Nanobody Design Against an Enterobacter PerC Family Regulator

The starting design is a nanobody, modelled with its CDR loops and part of its framework lying against a largely helical target, a PerC family transcriptional regulator from Enterobacter. All structures and binding effects described here are model predictions, and experiments might show otherwise.

Target sequence: MVIIPDVMHDPVALKLESAKFWRRAATRWLYVLNRCHNKEQQEAIRRRRDFCIKMSKEKNSTDNLMHYI

Starting nanobody: QVQLVESGGGVVQAGGSLRLSCAASGSDLSNYIVAWYRQAPGNVRRLVAAISSDGDEINYEDSVRGRFTISRDNAENTVSLQMNSLKPEDTAIYYCNVIPLDLEYEDEDDSWGQGTQVTVSS

Folding the sequences together gives this model.
């Protein structure tokens, strides 16, 4: 995958991911996507955002299970 | 832009406790997500714990869950990491950092403080 560093190296999005704030990271990637004009980069950002949304759903499911036990 | 100072590290025996503190000079931490990271020799810096600006969302790395507690004190403008049941594997330099969520945030300088050393002997 060829990614222009500035778009895929958004410091805010990456820090949110590193801290496991997945839904907030997905929101930030949407902001990045809306400012991107390159089709290949847009698709990469969409896939990254989709990954963050998936991680957010998995985190919520784990949190709910732990609350029941 | 936001300058953070870590403190509270030291040398303790396994099973002991330490409380780390993260303080900001000149900036109000209550508007930021704050996270603790650690770096052991030869390894990359990894998440330990993070707390949202309002305190409603807290995340822990799996290996510290149940032993470490992140908390914030907005009146003192600090974020703390209470570390209980310490293990030799927790030995590392601990760093705190902020995550700005303002849509107008454009800080390109992601500088880290010098950190605070935690050494757990068996």
């Amino acid at each position: 995958m060829v990614i222009i560093p500035d778009v895929m190296h958004d410091p805010v999005a990456l820090k949110l991911e590193s801290a496991k704030f997945w839904r907030r990271a997905a929101t930030r990637w949407l902001y990045v996507l809306n400012r991107c004009h390159n089709k290949e980069q847009q698709e990469a950002i969409r896939r990254r955002r989709d990954f963050c949304i998936k991680m957010s759903k998995e985190k919520n499911s784990t949190d709910n299970l732990m609350h029941y036990i | 832009q936001v300058q953070l100072v870590e403190s509270g590290g030291g040398v303790v025996q396994a099973g002991g406790s330490l409380r780390l503190s993260c303080a900001a000079s000149g900036s109000d931490l209550s508007n930021y997500i704050v996270a603790w990271y650690r770096q052991a020799p030869g390894n990359v810096r990894r998440l330990v714990a993070a707390i949202s600006s309002d305190g409603d969302e807290i995340n822990y790395e799996d290996s510290v869950r149940g032993r470490f507690t992140i908390s914030r004190d907005n009146a003192e403008n600090t974020v703390s990491l209470q570390m209980n049941s310490l293990k030799p594997e927790d030995t590392a330099i601990y760093y705190c950092n902020v995550i700005p969520l303002d849509l107008e945030y454009e800080d390109e300088d992601d500088s880290w403080g010098q950190g605070t050393q935690v050494t757990v002997s068996s």

Residues are numbered sequentially along each chain, with no antibody numbering scheme. The binder's Ile33 in CDR1, with Ala50 and Glu57 in CDR2, gathers around Phe21 in a target loop. Next to them, the binder's Leu47, Asn59 and Tyr60 meet the target's Lys20, and framework residue Tyr37 hydrogen-bonds to the target's Ser18. CDR3 lies along the target helix bearing Val12, Lys15 and Leu16, where the binder's Asp110 forms a salt bridge with Lys15. Each variant is built on the running best, initially this design, and compared with it.

1. N97Q+V98T+I99F alters a stretch of CDR3. Asn97 and the backbone of Val98 hydrogen-bond to the target's Lys15, while Ile99 packs against Lys15 and Leu16. Introduced into the binder, these substitutions give a predicted affinity that is essentially conserved. Gln97 keeps the hydrogen bond, Thr98 only grazes Lys15, and Phe99 extends its packing to the target's Ala19. The stretch seems tolerant, although a gain at one position could mask a loss at another. The starting design remains the running best.

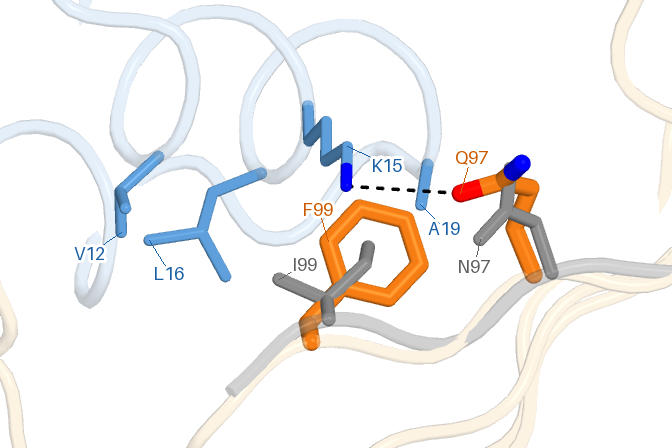
I99F and N97Q near the target's Val12, Lys15, Leu16 and Ala19, with old side chains in gray, new ones in orange and target residues in blue. Here and below, any dashes link polar atoms that lie close in one sampled model; the text follows the consensus of the predictions, so the two can differ.

2. N59I replaces a CDR2 asparagine that hydrogen-bonds to the backbone of the target's Ala19 and Lys20, packs against Lys20, and also hydrogen-bonds to the target's Lys59. Carrying N59I, the modelled complex appears less stable than the running best. The variant cannot be placed reliably, so its contacts are unknown. An isoleucine side chain has no polar group, which probably leaves the asparagine's partners unsatisfied. Asn59 stays.

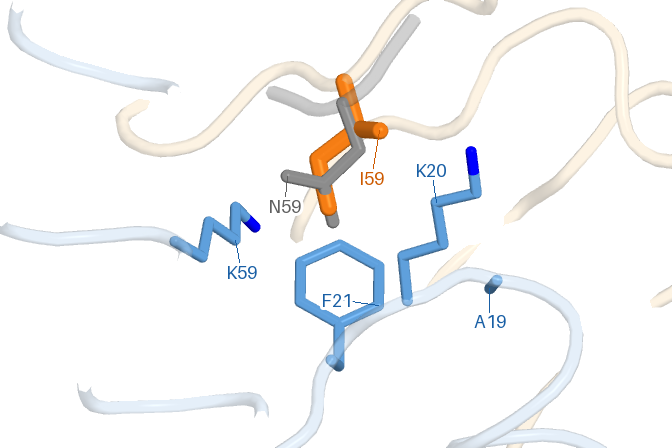
N59I beside the target's Ala19, Lys20, Phe21 and Lys59.

3. I33V+I51A+E57K changes the binder around the target's Phe21. Ile33 and Glu57 pack against the ring and Ile51 brushes it, while Glu57 also forms salt bridges with the target's Arg24 and Lys59. Given these substitutions, the binder is predicted to bind worse. No dependable pose emerges. Putting a lysine between basic target residues is a plausible cause, but the smaller side chains at 33 and 51 may also contribute. None is retained.

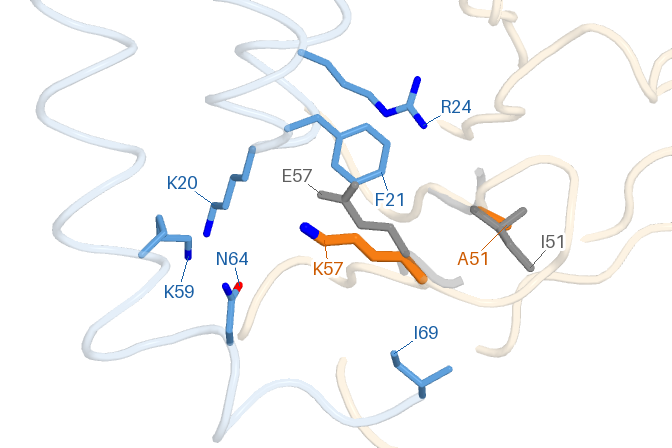
E57K and I51A, shown with target residues including Lys20, Phe21, Arg24 and Lys59.

4. N59D puts a carboxylate in place of the binder amide that links the target's Ala19–Lys20 backbone to its Lys59. The result is predicted to be a much looser binder than the running best, and its position on the target is uncertain. An acid might seem well suited to the neighboring lysines. However, asparagine both donates and accepts hydrogen bonds, whereas aspartate only accepts them, so the likely problem is the loss of a donor for the target backbone. The substitution is dropped.

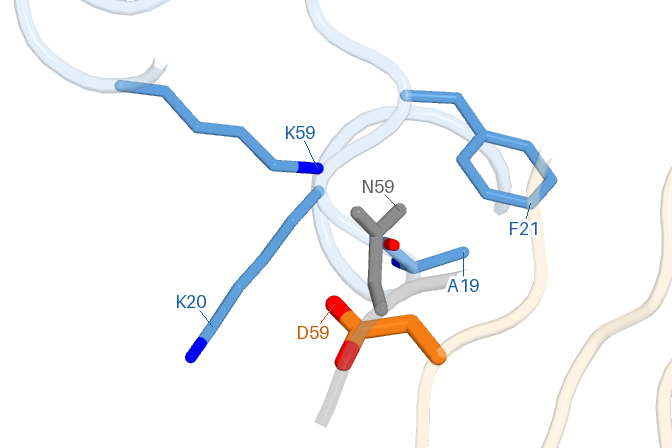
N59D with the target's Ala19, Lys20, Phe21 and Lys59.

5. I33M exchanges the branched CDR1 side chain resting on the target's Phe21 for a longer, more flexible one. It is a predicted gain for binding. Met33 keeps the contact with Phe21 and also packs against the target's Arg24, while the binder's Ile99 now reaches Phe21 too. The extra reach probably lets the binder close more snugly around the ring. This variant becomes the running best.

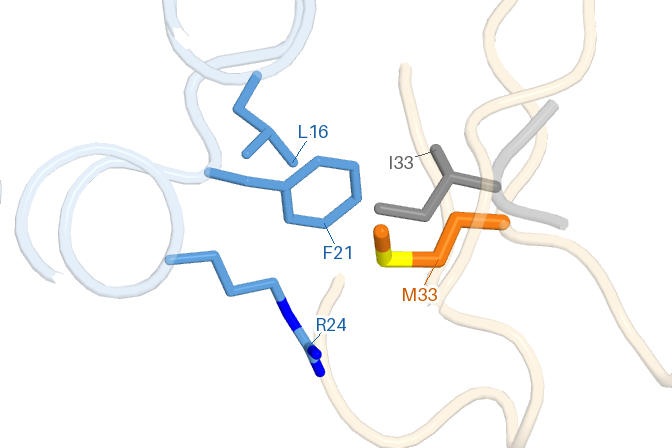
I33M near the target's Leu16, Phe21 and Arg24.

6. D102W+L103R+E106I remodels the middle of CDR3. In the running best, Asp102 has no lasting target contact, and Leu103 packs against the target's Thr27 and hydrogen-bonds through its backbone to Arg28. Glu106 forms a salt bridge with Arg28 and a hydrogen bond to the target's Tyr31. The prediction for the combination: a better binder.

Trp102 now packs against the target's Thr27, Arg28 and Tyr31, and its backbone hydrogen-bonds to Arg28, which Arg103 only skims. Ile106 sits on a different patch, the target's Pro11 and Val12. The binder's Ile99 gains contact with Ala19, and Pro100 packs on Val12 and Lys15, while Glu104 loses its packing on Tyr31 and Tyr105 its backbone bond to Arg28. The loop appears to resettle, trading polar contacts for nonpolar burial, though no single substitution can be given the credit. All three join Met33 in the running best.

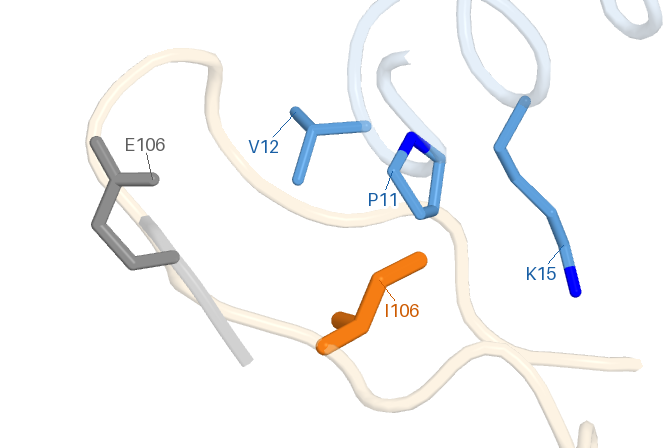
E106I near the target's Pro11, Val12 and Lys15, with the old binder laid onto the new pose.

7. S52K+E57D+I106V involves both CDR2 and CDR3. Ser52 lightly touches the target's Phe21 and Arg24, Glu57 packs on Phe21 and pairs with Arg24 and Lys59, and Ile106 covers Pro11 and Val12. Introduced together, the substitutions give a predicted affinity that is severely compromised. There is no trustworthy pose to inspect. Lys52 may repel Arg24, Asp57 may be too short for the salt bridges, and Val106 offers less nonpolar surface, but these effects cannot be separated. The running best is unchanged.

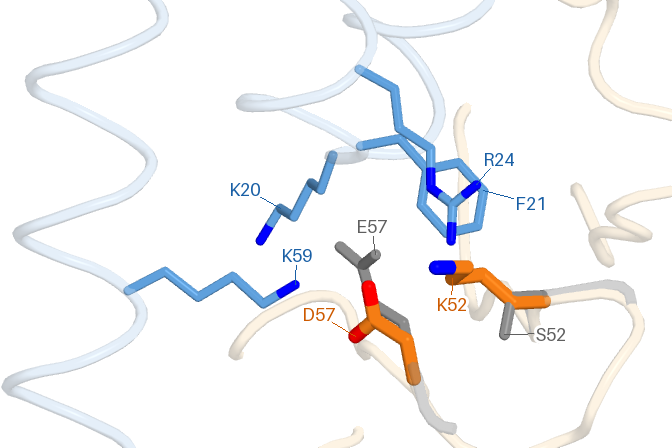
E57D and S52K near the target's Lys20, Phe21, Arg24 and Lys59, with the variant laid onto the earlier design's pose.

8. N59K puts a long, positive side chain where the binder's asparagine bonds to the target's Ala19–Lys20 backbone and Lys59. Carrying N59K, the modelled complex appears far less stable than the running best, and the binder finds no well-defined placement. Lysine can donate hydrogen bonds but cannot accept one, and its charge would lie near the target's own lysines. With both charges faring badly, the compact neutral amide seems to be what matters, and it is kept.

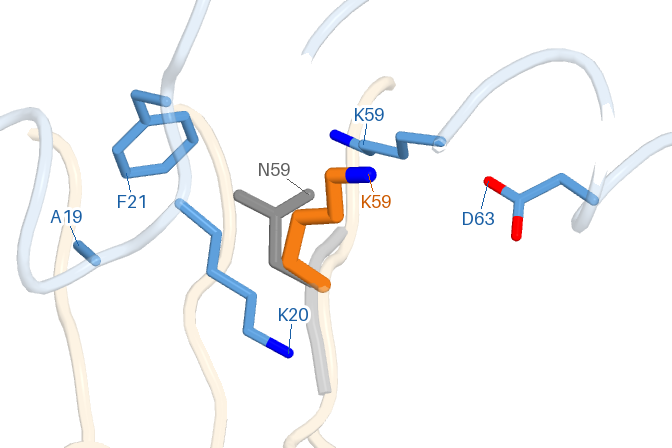
N59K among the target's Ala19, Lys20, Phe21, Lys59 and Asp63, with the variant laid onto the earlier design's pose.

9. E104W places a large aromatic group on a CDR3 residue whose backbone hydrogen-bonds to the target's Arg28. If the binder is given E104W, it is expected to bind much as before. Trp104 preserves the backbone bond and adds no packing. A main-chain contact can survive a change of side chain, which probably explains the indifference. The running best keeps Glu104.

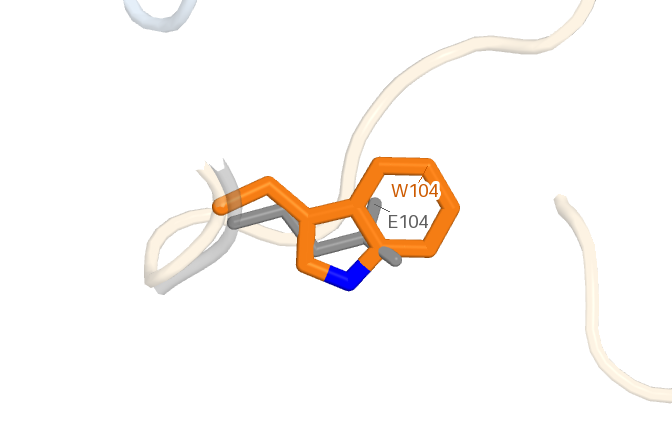
E104W, with no target residue close enough to be drawn.

10. M33I returns the original isoleucine to CDR1, where Met33 packs against the target's Phe21 and Arg24, this time alongside the remodelled CDR3. The resulting binder is predicted to be much looser than the running best. Ile33 touches Phe21 but not Arg24. Contacts also vanish in CDR3: Ile99 leaves the target's Ala19, Ile106 leaves Pro11, and Glu104 loses its backbone bond to Arg28. Methionine thus appears to help seat the wider interface, and it stays.

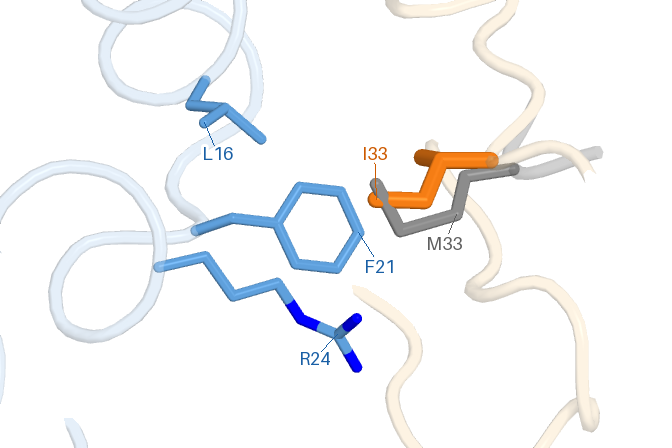
M33I alongside the target's Leu16, Phe21 and Arg24.

11. N59M offers a flexible, uncharged side chain in place of the binder asparagine that bonds to the target's Ala19, Lys20 and Lys59. It is a large predicted loss for binding, with no reliable pose. Methionine could in principle pack along Lys20, but it cannot reproduce the amide's hydrogen bonds. That shortcoming is the likely thread through all the replacements tried here, and Asn59 is retained.

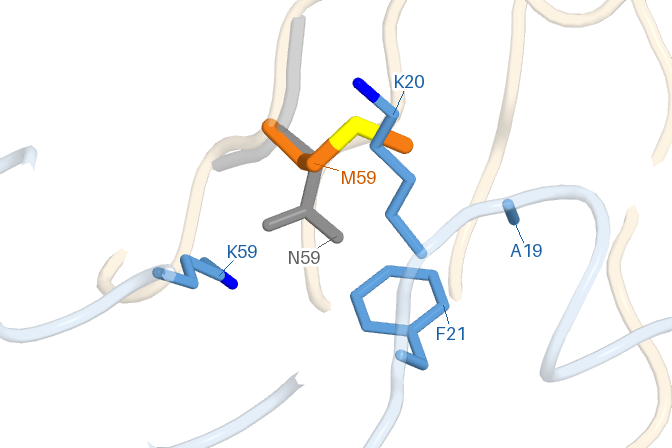
N59M by the target's Ala19, Lys20, Phe21 and Lys59, with the variant laid onto the earlier design's pose.

12. E57Y changes only the CDR2 glutamate that rests on the target's Phe21 and forms salt bridges with Arg24 and Lys59. The computed result: a much worse binder. Its placement is unresolved. Tyrosine could conceivably stack against Phe21 or the basic side chains, but it lacks a negative charge, and losing the salt bridges probably outweighs any such benefit. Glu57 stays.

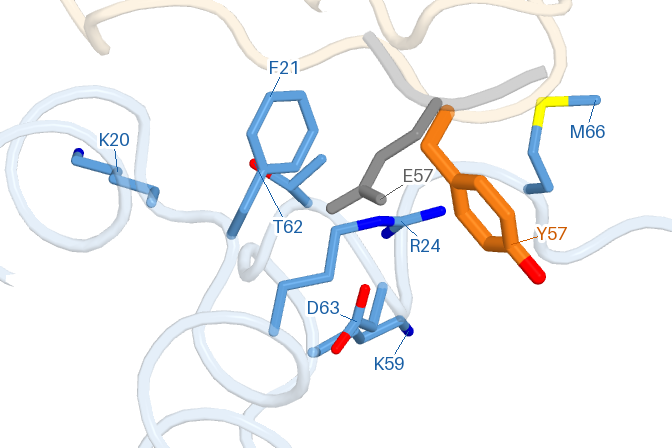
E57Y amid target residues including Lys20, Phe21, Arg24 and Lys59.

13. S52T adds a methyl group to a CDR2 serine that makes only glancing contact with the target's Phe21 and Arg24. Introduced into the binder, S52T gives a predicted affinity that is about the same. Thr52 does pack against Phe21, but the added contact is apparently too minor to matter. It is not carried forward.

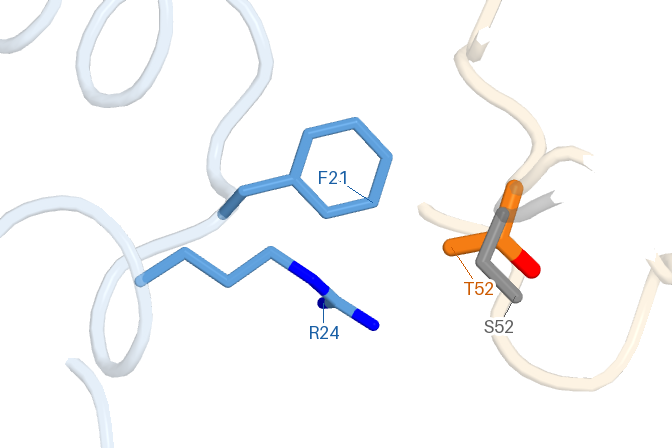
S52T next to the target's Phe21 and Arg24.

14. E57F+I99Q+R103E alters three separate sites. Glu57 engages the target's Phe21, Arg24 and Lys59, Ile99 packs against Lys15, Leu16, Ala19 and Phe21, and Arg103 just reaches Arg28. Carrying these substitutions, the modelled complex appears far less stable than the running best. No convincing pose is found. Removing the charge at 57 could suffice, judging by E57Y, and a polar glutamine in the nonpolar site at 99 may add to the cost. The effect of Glu103 is unknown, and all three are discarded.

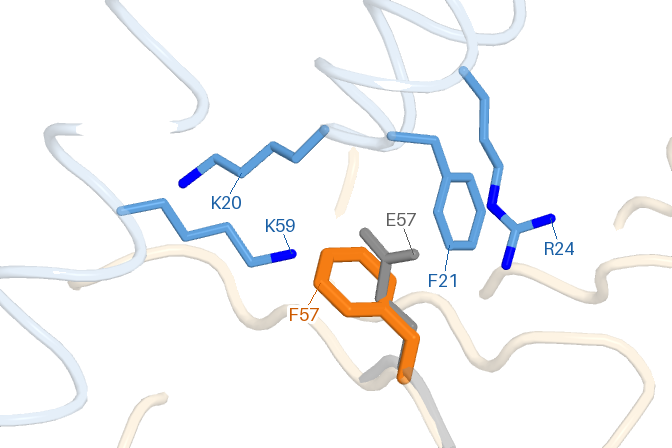
E57F near the target's Lys20, Phe21, Arg24 and Lys59, with the variant laid onto the earlier design's pose.

15. I106D puts a short acid at the CDR3 position that packs on the target's Pro11 and Val12. Given I106D, the binder is predicted to bind far worse. Asp106 makes no persistent target contact, the binder's Pro100 loses its packing on Lys15, and Trp102 loses its backbone bond to Arg28. Glutamate at 106 could pair with Arg28 in the earlier loop, but the remodelled loop seems to depend on a nonpolar anchor here. Ile106 is kept.

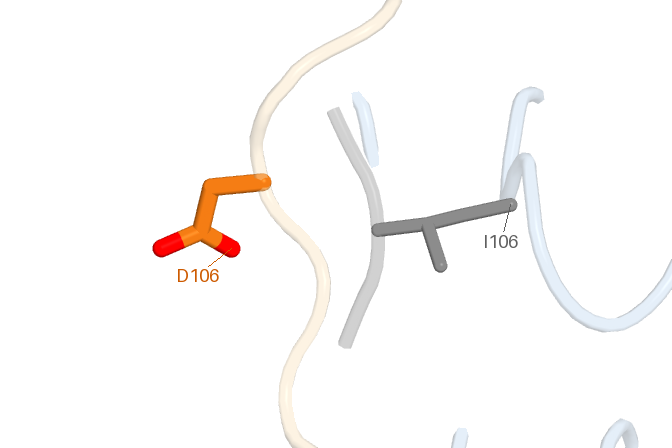
I106D, with the old binder laid onto the new pose and no target residue near enough to be drawn.

16. E57G removes the binder side chain that lies against the target's Phe21 and pairs with Arg24 and Lys59. The resulting binder is predicted to be much looser than the running best, and it cannot be positioned with confidence. Since both glycine and tyrosine fare badly, crowding alone is an unlikely explanation, and the missing carboxylate is the more probable common cause. The substitution is not adopted.

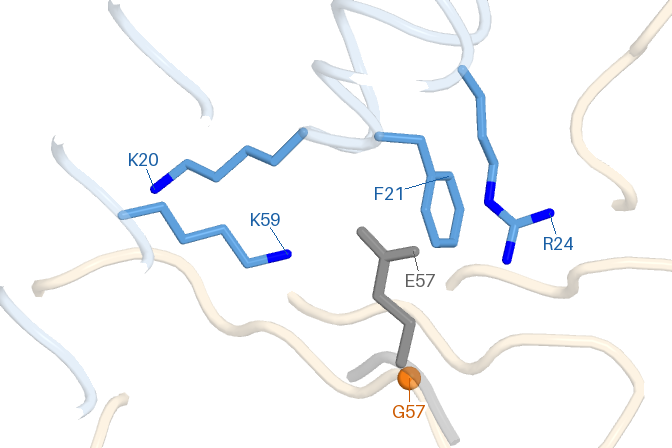
E57G near the target's Lys20, Phe21, Arg24 and Lys59, with the variant laid onto the earlier design's pose.

The best design overall is variant 6, which carries I33M+D102W+L103R+E106I. It is predicted to bind far better than the starting design, although confidence in its modelled interface is only moderate.

Final nanobody: QVQLVESGGGVVQAGGSLRLSCAASGSDLSNYMVAWYRQAPGNVRRLVAAISSDGDEINYEDSVRGRFTISRDNAENTVSLQMNSLKPEDTAIYYCNVIPLWREYIDEDDSWGQGTQVTVSS

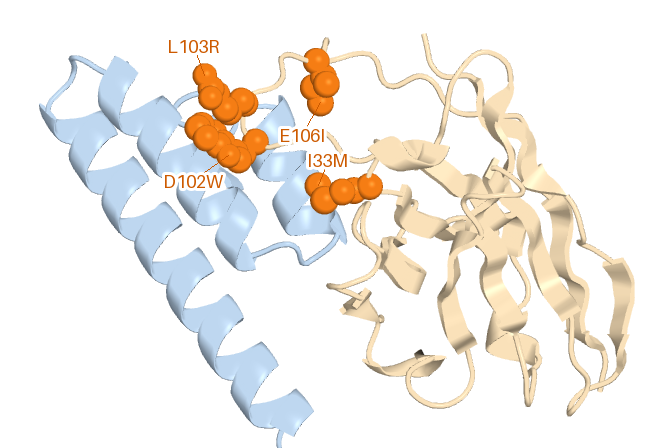
The whole final complex, with the target in pale blue, the binder in pale orange and the side chains that differ from the start as orange spheres.

The predictions favor a binder that encloses the target's Phe21 and meets the polar groups around it precisely. At binder position 33, they prefer methionine, which also reaches Arg24, over isoleucine. Position 57 calls for glutamate to pair with the target's Arg24 and Lys59. Position 59 calls for asparagine, whose amide can serve both the target's Ala19–Lys20 backbone and its Lys59.

In CDR3, the predictions favor a nonpolar side chain at 99 against the target's Leu16 and Ala19, and isoleucine at 106 on Pro11 and Val12. Trp102 covers the target's Thr27, Arg28 and Tyr31, though its contribution is never isolated. The binder's Tyr37, Leu47, Ala50, Tyr60, Pro100 and Asp110 also contact the target but go untested. Threonine at 52 and tryptophan at 104 are tolerated without predicted benefit. The changes to avoid are removing the charge at 57, replacing the amide at 59 with a charged or nonpolar group, and putting an acid at 106 once the loop rests on Pro11 and Val12.